# Recognizing an acidic face of glycine cleavage system H protein

This site on the bacterial glycine cleavage system H protein mixes exposed aromatic and small nonpolar residues with many carboxylates. A binder must cover the nonpolar surface while compensating the charged groups it takes out of water. All structures and outcomes here are computed predictions, with no affinity measurements behind them.

Target: MSMYFTKEHEWVKIDGNQATVGISAHAAHELGDITFVELPQVGKTVKQFDTLAGIESVKAASDIYAPVSGKVVAVNNKLEDAPELVNESAEEDGWICRLEVANAGDVSALMDAAAYAEYLKGLE

Starting antibody Fv: VH: QVQLVQSGAEVKKPGASVKVSCKASGYTFTKHFMHWVRQAPGQGLEWMGRIIPKKGITKYAPRLQDRVTMTRDTSTSTVYMELSSLRSEDTAVYYCARSSFLEELDYWGQGTTVTVSS VL: DVVMTQSPLSLPVTLGQPASISCKSSQSLLQSSRNYYLHWFQQRPGQSPRRLIYKASNRASGVPDRFSGSGSGTDFTLKISRVEAEDVGVYYCMQSRDIIITFGQGTRLEIK

Folding the sequences together gives this model.
């Protein structure tokens, strides 16, 4: 299982042709208390970096962009009642949705954990 | 199929309050936001605030936040907007409008005329 | 608050001719590196507003392809390639980049 990050602070964990998507712990911290997550519809097809979902906090609203192209096959329904789970466990239990990956080569545009840590340093 | 049906016209005196309802149908009420936007005669659109019906979380325009209250009843799929201490400049058509993060203000109610006169 | 400024405020157009409406914001409407949180609405006489364009350039469902949106940063444009009689009304831009939503003043489109 491989984990990658976008410049927009999404993460993706890839296991075979299945991708699990969420926002990084950094993004969850910067947003503050999350009040609403708009989950995608199962069956939706997206291209890499299309809008996949939405997230709103007490401070801001933000798109969640698709890290890889694919079709939505599952969503985290717990976030409908408990959006704060994203704050509590952004990179584990706070996952947003799962995709069936359409193009394995899409990961070449993403950062691994070491590159992402370096990217975060460059923002301040 | 999405419908937002608002309560009927109201005539009020200065200093009174008004409560306008907006009943939603044709979609999952708790998966969307509801906004209120008003329009004074011959004027443009003014955003008043929004409510997230799932948990009743609100955000109001700063100019109105001392006088506006938005509530909802999830059992009837209805949102309410109450404006207190009415003034003549509050005379307007009041609209509810549905939103999701991906689809901002995609369906609007028919509007409710509120007239404030002495 | 983000101030939205439309021009012109009144736009008389001959049927079949193009129309162009400008919207300028007091702050960038870019979210991240990808989306501009600028939207366009149409209000026909006696009707509620309806959405035309979302996120600067995406046409809402059921909106004719003669309507298009463009722009970036703080400068945005709504274009109608060939004005039809049903296009009479007032057009508003709106920003949702800030949690406090604001509208432009409106542009009244009329057939001359």
């Amino acid at each position: 299982m491989s984990m990658y990050f976008t410049k927009e602070h999404e993460w993706v964990k890839i296991d075979g042709n299945q991708a699990t998507v969420g926002i990084s712990a950094h993004a969850a911290h910067e947003l503050g208390d999350i009040t609403f997550v708009e989950l995608p519809q199962v069956g939706k097809t997206v291209k890499q970096f299309d809008t996949l979902a939405g997230i709103e906090s007490v401070k801001a609203a933000s798109d969640i962009y698709a890290p890889v192209s694919g079709k939505v096959v599952a969503v985290n329904n717990k976030l409908e009642d408990a959006p704060e789970l994203v704050n509590e466990s952004a990179e584990e239990d706070g996952w947003i949705c799962r995709l069936e990956v359409a193009n394995a080569g899409d990961v070449s545009a993403l950062m691994d954990a070491a590159a992402y840590a370096e990217y975060l340093k460059g923002l301040e | 199929q999405v419908q937002l049906v608002q309560s009927g016209a109201e005539v009020k005196k200065p200093g009174a309050s008004v409560k306008v309802s907006c009943k939603a149908s044709g979609y999952t009420f708790t998966k969307h936001f509801m906004h209120w936007v008003r329009q004074a005669p011959g004027q443009g659109l003014e955003w008043m605030g929004r409510i997230i019906p799932k948990k009743g979380i609100t955000k109001y325009a700063p100019r109105l936040q001392d006088r506006v209250t938005m509530t909802r009843d999830t059992s009837t799929s209805t949102v309410y907007m109450e404006l207190s201490s009415l003034r003549s400049e509050d005379t307007a058509v009041y609209y509810c409008a549905r939103s999701s993060f991906l689809e901002e203000l995609d369906y609007w109610g028919q509007g409710t005329t509120v007239t404030v006169s002495s | 608050d983000v101030v939205m400024t439309q021009s012109p405020l009144s736009l008389p157009v001959t049927l079949g001719q193009p129309a162009s409406i400008s919207c300028k914001s007091s702050q960038s409407l870019l979210q991240s590196s990808r989306n501009y949180y600028l939207h366009w609405f149409q209000q026909r006489p006696g009707q509620s507003p309806r959405r035309l364009i979302y996120k600067a350039s995406n046409r809402a469902s059921g909106v004719p392809d003669r309507f298009s949106g463009s722009g970036s940063g703080t400068d945005f444009t709504l274009k109608i390639s060939r004005v039809e009689a049903e296009d009479v009304g007032v057009y508003y831009c709106m920003q949702s980049r800030d949690i406090i939503i604001t509208f432009g003043q409106g542009t009244r489109l009329e057939i001359k």

HC and LC mark the binder's heavy and light chains, each numbered sequentially. Initially, HC Phe33 and HC Ile52 rest on target Phe36, HC lysines reach target Glu80 and Asp81, and the first LC loop lies along target Ser62, Asp63 and Tyr65. Each round mutates the template, the best design so far.

## Round 1: Tyrosine in place of HC Phe101

Status of the tyrosine mutation: predicted affinity diminishes versus the template. The phenylalanine lies against target Glu38, Gly54 and Ala61. An added hydroxyl may be hard to accommodate there, but the variant yields no reliable pose.

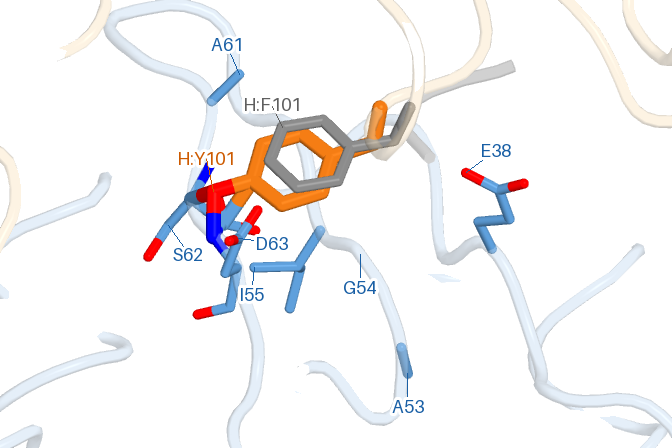
Tyrosine (orange) in place of HC Phe101 (gray), near target Glu38, Gly54 and Ala61 (blue). Here and below, any dashes link polar atoms that lie close in one sampled model; a bond that most other predictions lack is treated as absent in the text.

## Round 2: Valine in place of LC Arg34, leucine in place of LC Ile99

In this double variant, the modelled interaction is strengthened, and it becomes the template. Valine gives up arginine's contacts with target Phe49 and Tyr65. Leucine settles against target Glu56, Lys59 and Ala60, where isoleucine only grazes the surface, so better packing may outweigh that loss.

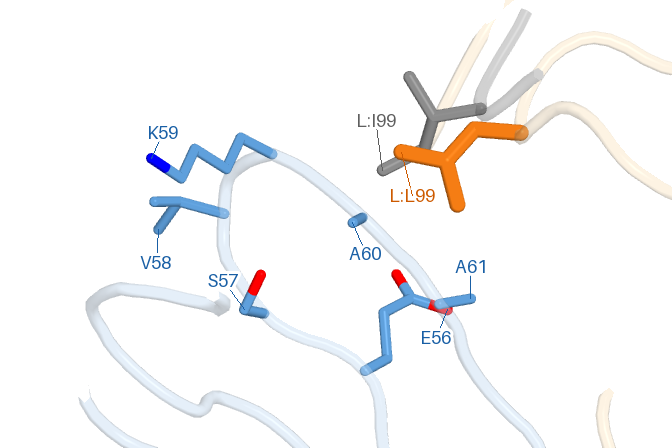
Leucine in place of LC Ile99, near target Glu56, Lys59 and Ala60.

## Round 3: Tyrosine in place of HC Leu102, alanine in place of LC Ser33

With these mutations on the binder, predicted binding is sharply down. In the template, the leucine contacts target Thr51 and the serine brushes target Glu8. The variant cannot be placed reliably, leaving the cause open.

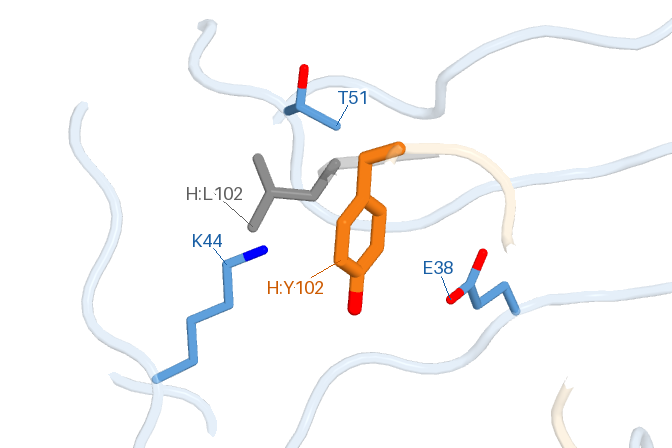
Tyrosine in place of HC Leu102, near target Glu38, Lys44 and Thr51.

## Round 4: Arginine in place of HC Lys55, aspartate in place of LC Gln31

The bottom line on this pair is much poorer predicted binding. The lysine and glutamine hydrogen-bond to the target backbone at Asp81 and Ala61, respectively. Aspartate may be too short to substitute, though no dependable structure confirms this.

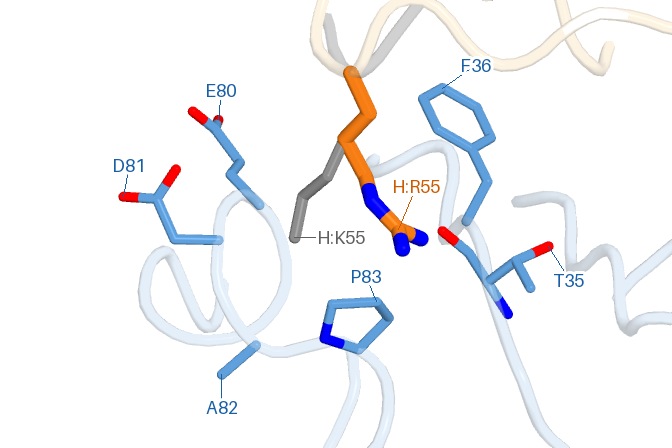
Arginine in place of HC Lys55, overlaid on the template's pose near target Asp81 and Pro83.

## Round 5: Arginine in place of both HC Lys54 and LC Val34

The two arginines seem favorable to predicted binding, and both are kept. HC Arg54 retains lysine's salt bridge to target Asp81, adds one to Glu80 and hydrogen-bonds to that residue's backbone, as a broad guanidinium group can. The restored LC Arg34 meets target Glu8, Phe49 and Tyr65, which valine misses. Either could supply the gain.

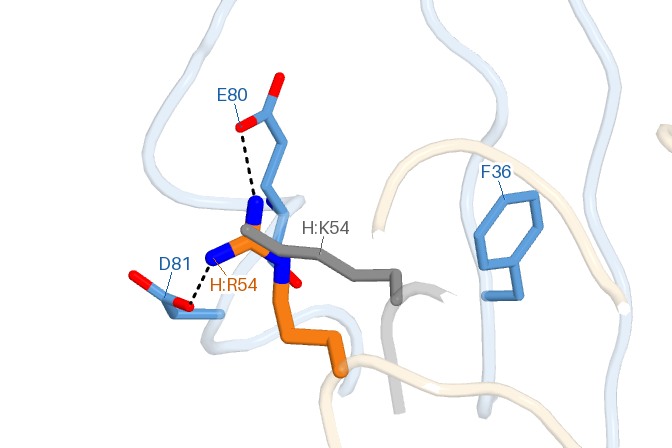
Arginine in place of HC Lys54, near target Glu80 and Asp81.

## Round 6: Arginine in place of HC Leu102

Status of this arginine: predicted affinity improves, and it joins the template. Leucine's contact with target Thr51 gives way to a salt bridge with Asp63 and a hydrogen bond to the Ala61 backbone. This complementarity apparently outweighs losses elsewhere, including the bond from HC Ser100 to target Glu38.

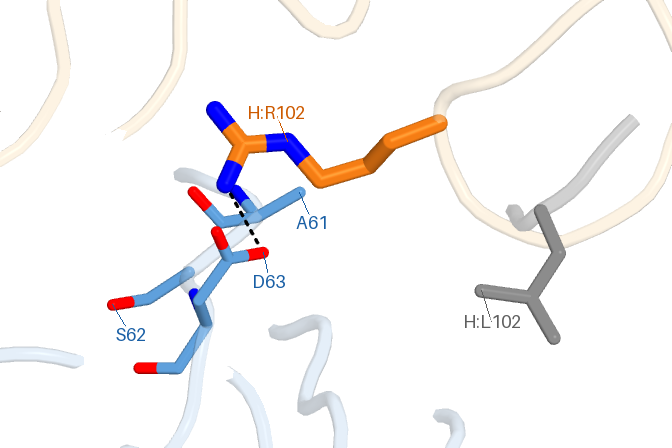
Arginine in place of HC Leu102 near target Ala61 and Asp63, with the old binder overlaid on the new pose.

## Round 7: Tryptophan in place of HC Ile52, leucine in place of HC Ile57

In this variant, the computed interaction is greatly weakened. The isoleucines cover target Phe36 and Thr35, respectively. A bulky indole may crowd this patch, but no trustworthy pose emerges.

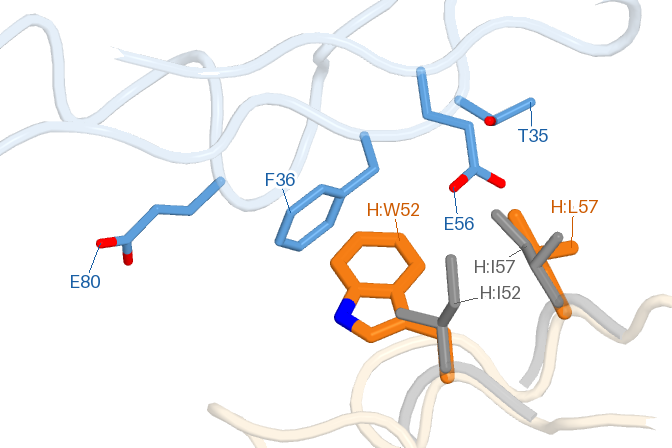
Tryptophan and leucine in place of HC Ile52 and HC Ile57, overlaid on the template's pose near target Thr35 and Phe36.

## Round 8: Histidine in place of HC Ile52, serine in place of HC Arg102

With this pair on the binder, predicted binding is down. Histidine still touches target Phe36, but serine merely skims Glu38, abandoning arginine's bonds to Ala61 and Asp63. A salt bridge gained between LC Lys55 and target Asp63 apparently cannot compensate.

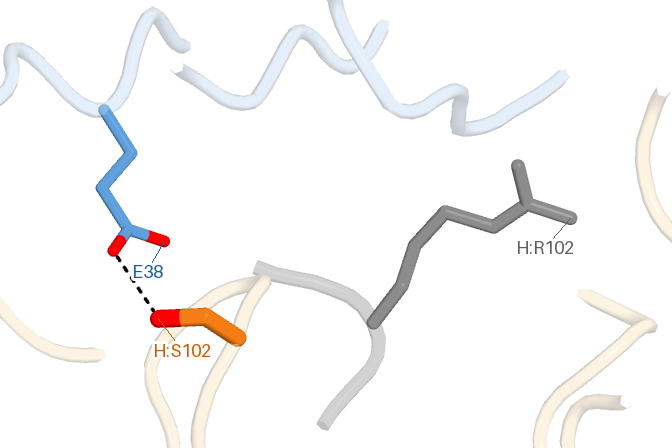
Serine in place of HC Arg102 near target Glu38, with the old binder overlaid on the new pose.

## Round 9: Phenylalanine in place of LC Leu99

The bottom line on phenylalanine is far poorer predicted binding. Leucine fits against target Glu56, Lys59 and Ala60, whereas the variant finds no convincing placement. The larger, rigid ring probably suits this space badly.

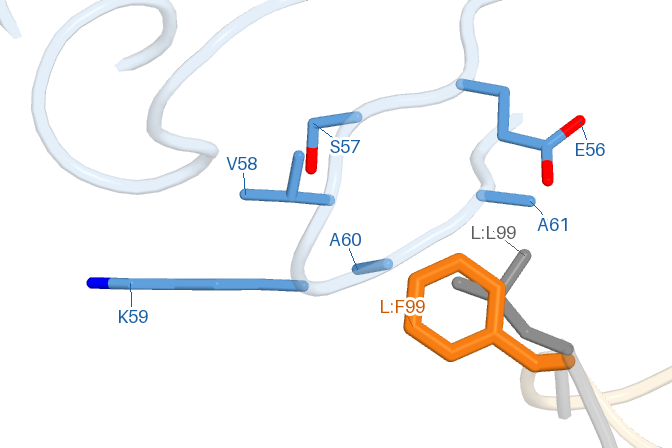
Phenylalanine in place of LC Leu99, near target Glu56, Lys59 and Ala60.

## Round 10: Valine in place of HC Pro53, arginine in place of HC Lys55

These mutations seem inconsequential for predicted binding, and the template stands. Neither proline nor valine holds a target contact. Arginine trades lysine's hydrogen bond to the target Asp81 backbone for a Glu84 salt bridge and contact with Pro83, perhaps an even exchange. This tolerance casts suspicion on the aspartate in round 4.

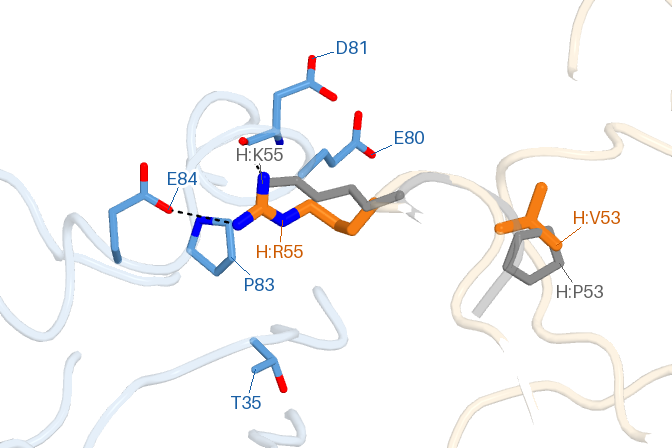
Valine and arginine in place of HC Pro53 and HC Lys55, with target Asp81, Pro83 and Glu84.

## Round 11: Phenylalanine in place of HC Arg54, isoleucine in place of LC Tyr37

Status of this pair: predicted affinity diminishes. Phenylalanine touches target Glu80 and Asp81 without arginine's salt bridges, and isoleucine loses tyrosine's hydrogen bond to target Asp63. Both deprive carboxylates of partners, a plausible cost.

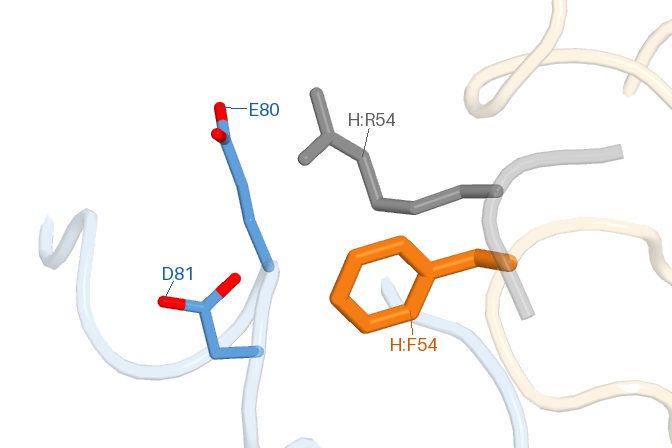
Phenylalanine in place of HC Arg54, near target Glu80 and Asp81.

## Round 12: Leucine in place of HC Ile52, phenylalanine in place of LC Tyr37

In this variant, the modelled interaction is severely weakened. Leucine maintains contact with target Phe36, but phenylalanine lacks the hydroxyl that bonds to target Asp63. HC Arg102 also loses its bridge to that carboxylate, suggesting an interdependent polar network.

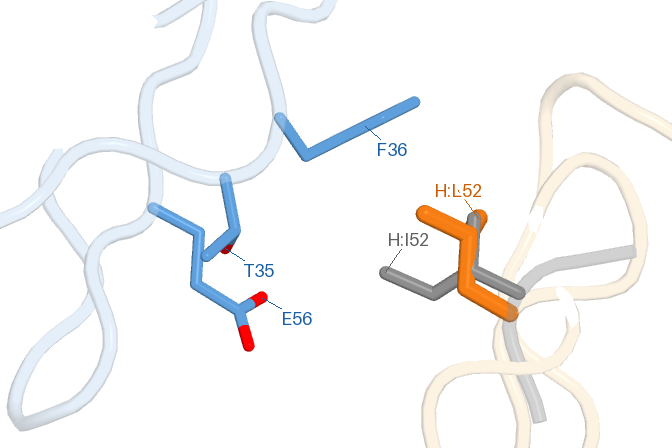
Leucine in place of HC Ile52, near target Thr35, Phe36 and Glu56.

## Round 13: Lysine in place of LC Gln31, aspartate in place of LC Asn35

With these charges on the binder, predicted binding is down. Lysine bonds to the target Ala61 backbone, giving up bonds to Ser62 and Tyr65. Aspartate trades asparagine's bonds to target Thr51 and Asp63 for one to Tyr65, and probably repels Asp63, which also loses its bridge to HC Arg102.

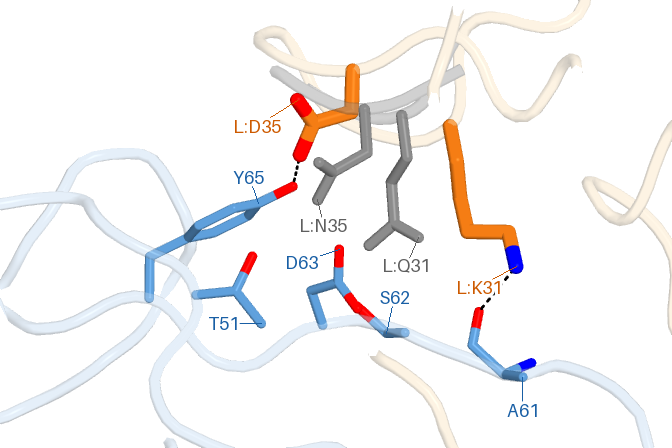
Lysine and aspartate in place of LC Gln31 and LC Asn35, near target Ala61, Asp63 and Tyr65.

## Round 14: Tyrosine in place of HC Phe33, glycine in place of HC Arg54

This combination seems unfavorable to predicted binding. Tyrosine stays on target Phe36 and adds a hydrogen bond to Glu56, but glycine forfeits the bridges to Glu80 and Asp81. HC Phe101 also leaves target Phe36. The losses likely dominate.

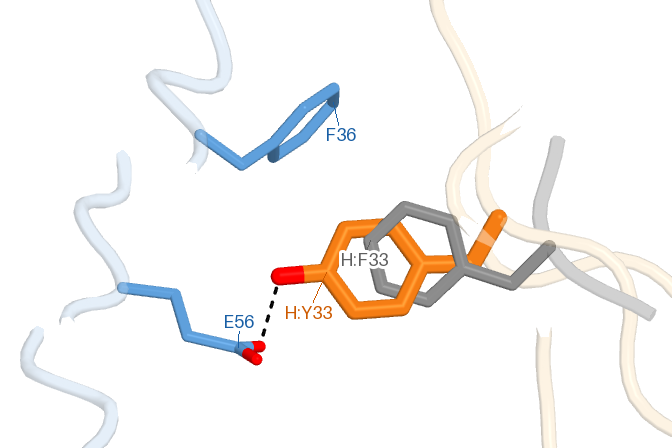
Tyrosine in place of HC Phe33, near target Phe36 and Glu56.

## Round 15: Glycine in place of HC Glu104, glutamate in place of LC Gln31

Status of these mutations: predicted affinity improves, and both carry forward. LC Glu31 preserves the bonds to target Ser62 and Tyr65 and gains one to the Asp63 backbone, despite approaching that residue's like charge. HC position 104 has no stable target contact before or after. The contacts do not clearly explain the gain.

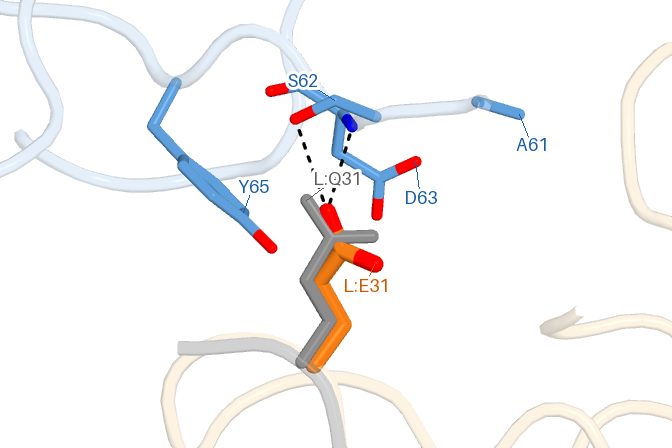
Glutamate in place of LC Gln31, near target Ser62, Asp63 and Tyr65.

## Round 16: Proline in place of HC Lys31

In the proline variant, predicted binding is preserved, and the template stands. Lysine's salt bridge to target Glu80 disappears, proline only brushes target Phe36, and LC Arg34 gains contact with target Phe49. The bridge may be dispensable or its loss offset.

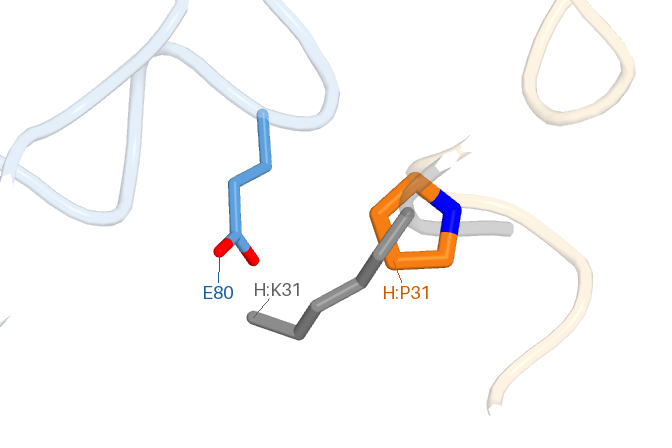
Proline in place of HC Lys31, with target Glu80.

## The resulting design

The best design comes from round 15 and is predicted to bind far better than the start, with a confidently modelled interface. Its new residues are HC Arg54, HC Arg102, HC Gly104, LC Glu31 and LC Leu99.

Final Fv: VH: QVQLVQSGAEVKKPGASVKVSCKASGYTFTKHFMHWVRQAPGQGLEWMGRIIPRKGITKYAPRLQDRVTMTRDTSTSTVYMELSSLRSEDTAVYYCARSSFREGLDYWGQGTTVTVSS VL: DVVMTQSPLSLPVTLGQPASISCKSSQSLLESSRNYYLHWFQQRPGQSPRRLIYKASNRASGVPDRFSGSGSGTDFTLKISRVEAEDVGVYYCMQSRDLIITFGQGTRLEIK

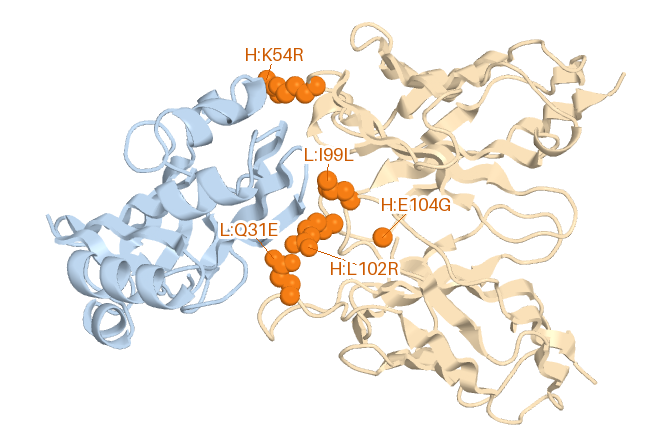
The final complex, with the target pale blue, the binder pale orange and changed side chains as orange spheres.

## What this target wants

The predictions favor cations and hydrogen-bond donors facing the target's carboxylates: HC Arg54 at Glu80 and Asp81, and HC Arg102, LC Asn35 and LC Tyr37 around Asp63. They also favor closely fitted nonpolar side chains, with HC Phe33, HC Ile52 and HC Phe101 on target Phe36, and LC Leu99 beside target Ala60. LC Glu31 and HC Gly104 are supported only as a pair.

Single mutations argue against tyrosine at HC 101 and phenylalanine at LC 99. Paired mutations suggest, less directly, avoiding extra bulk at HC 52, aspartate at LC 31 or LC 35, and loss of either the HC Arg54 charge or the LC Tyr37 hydroxyl.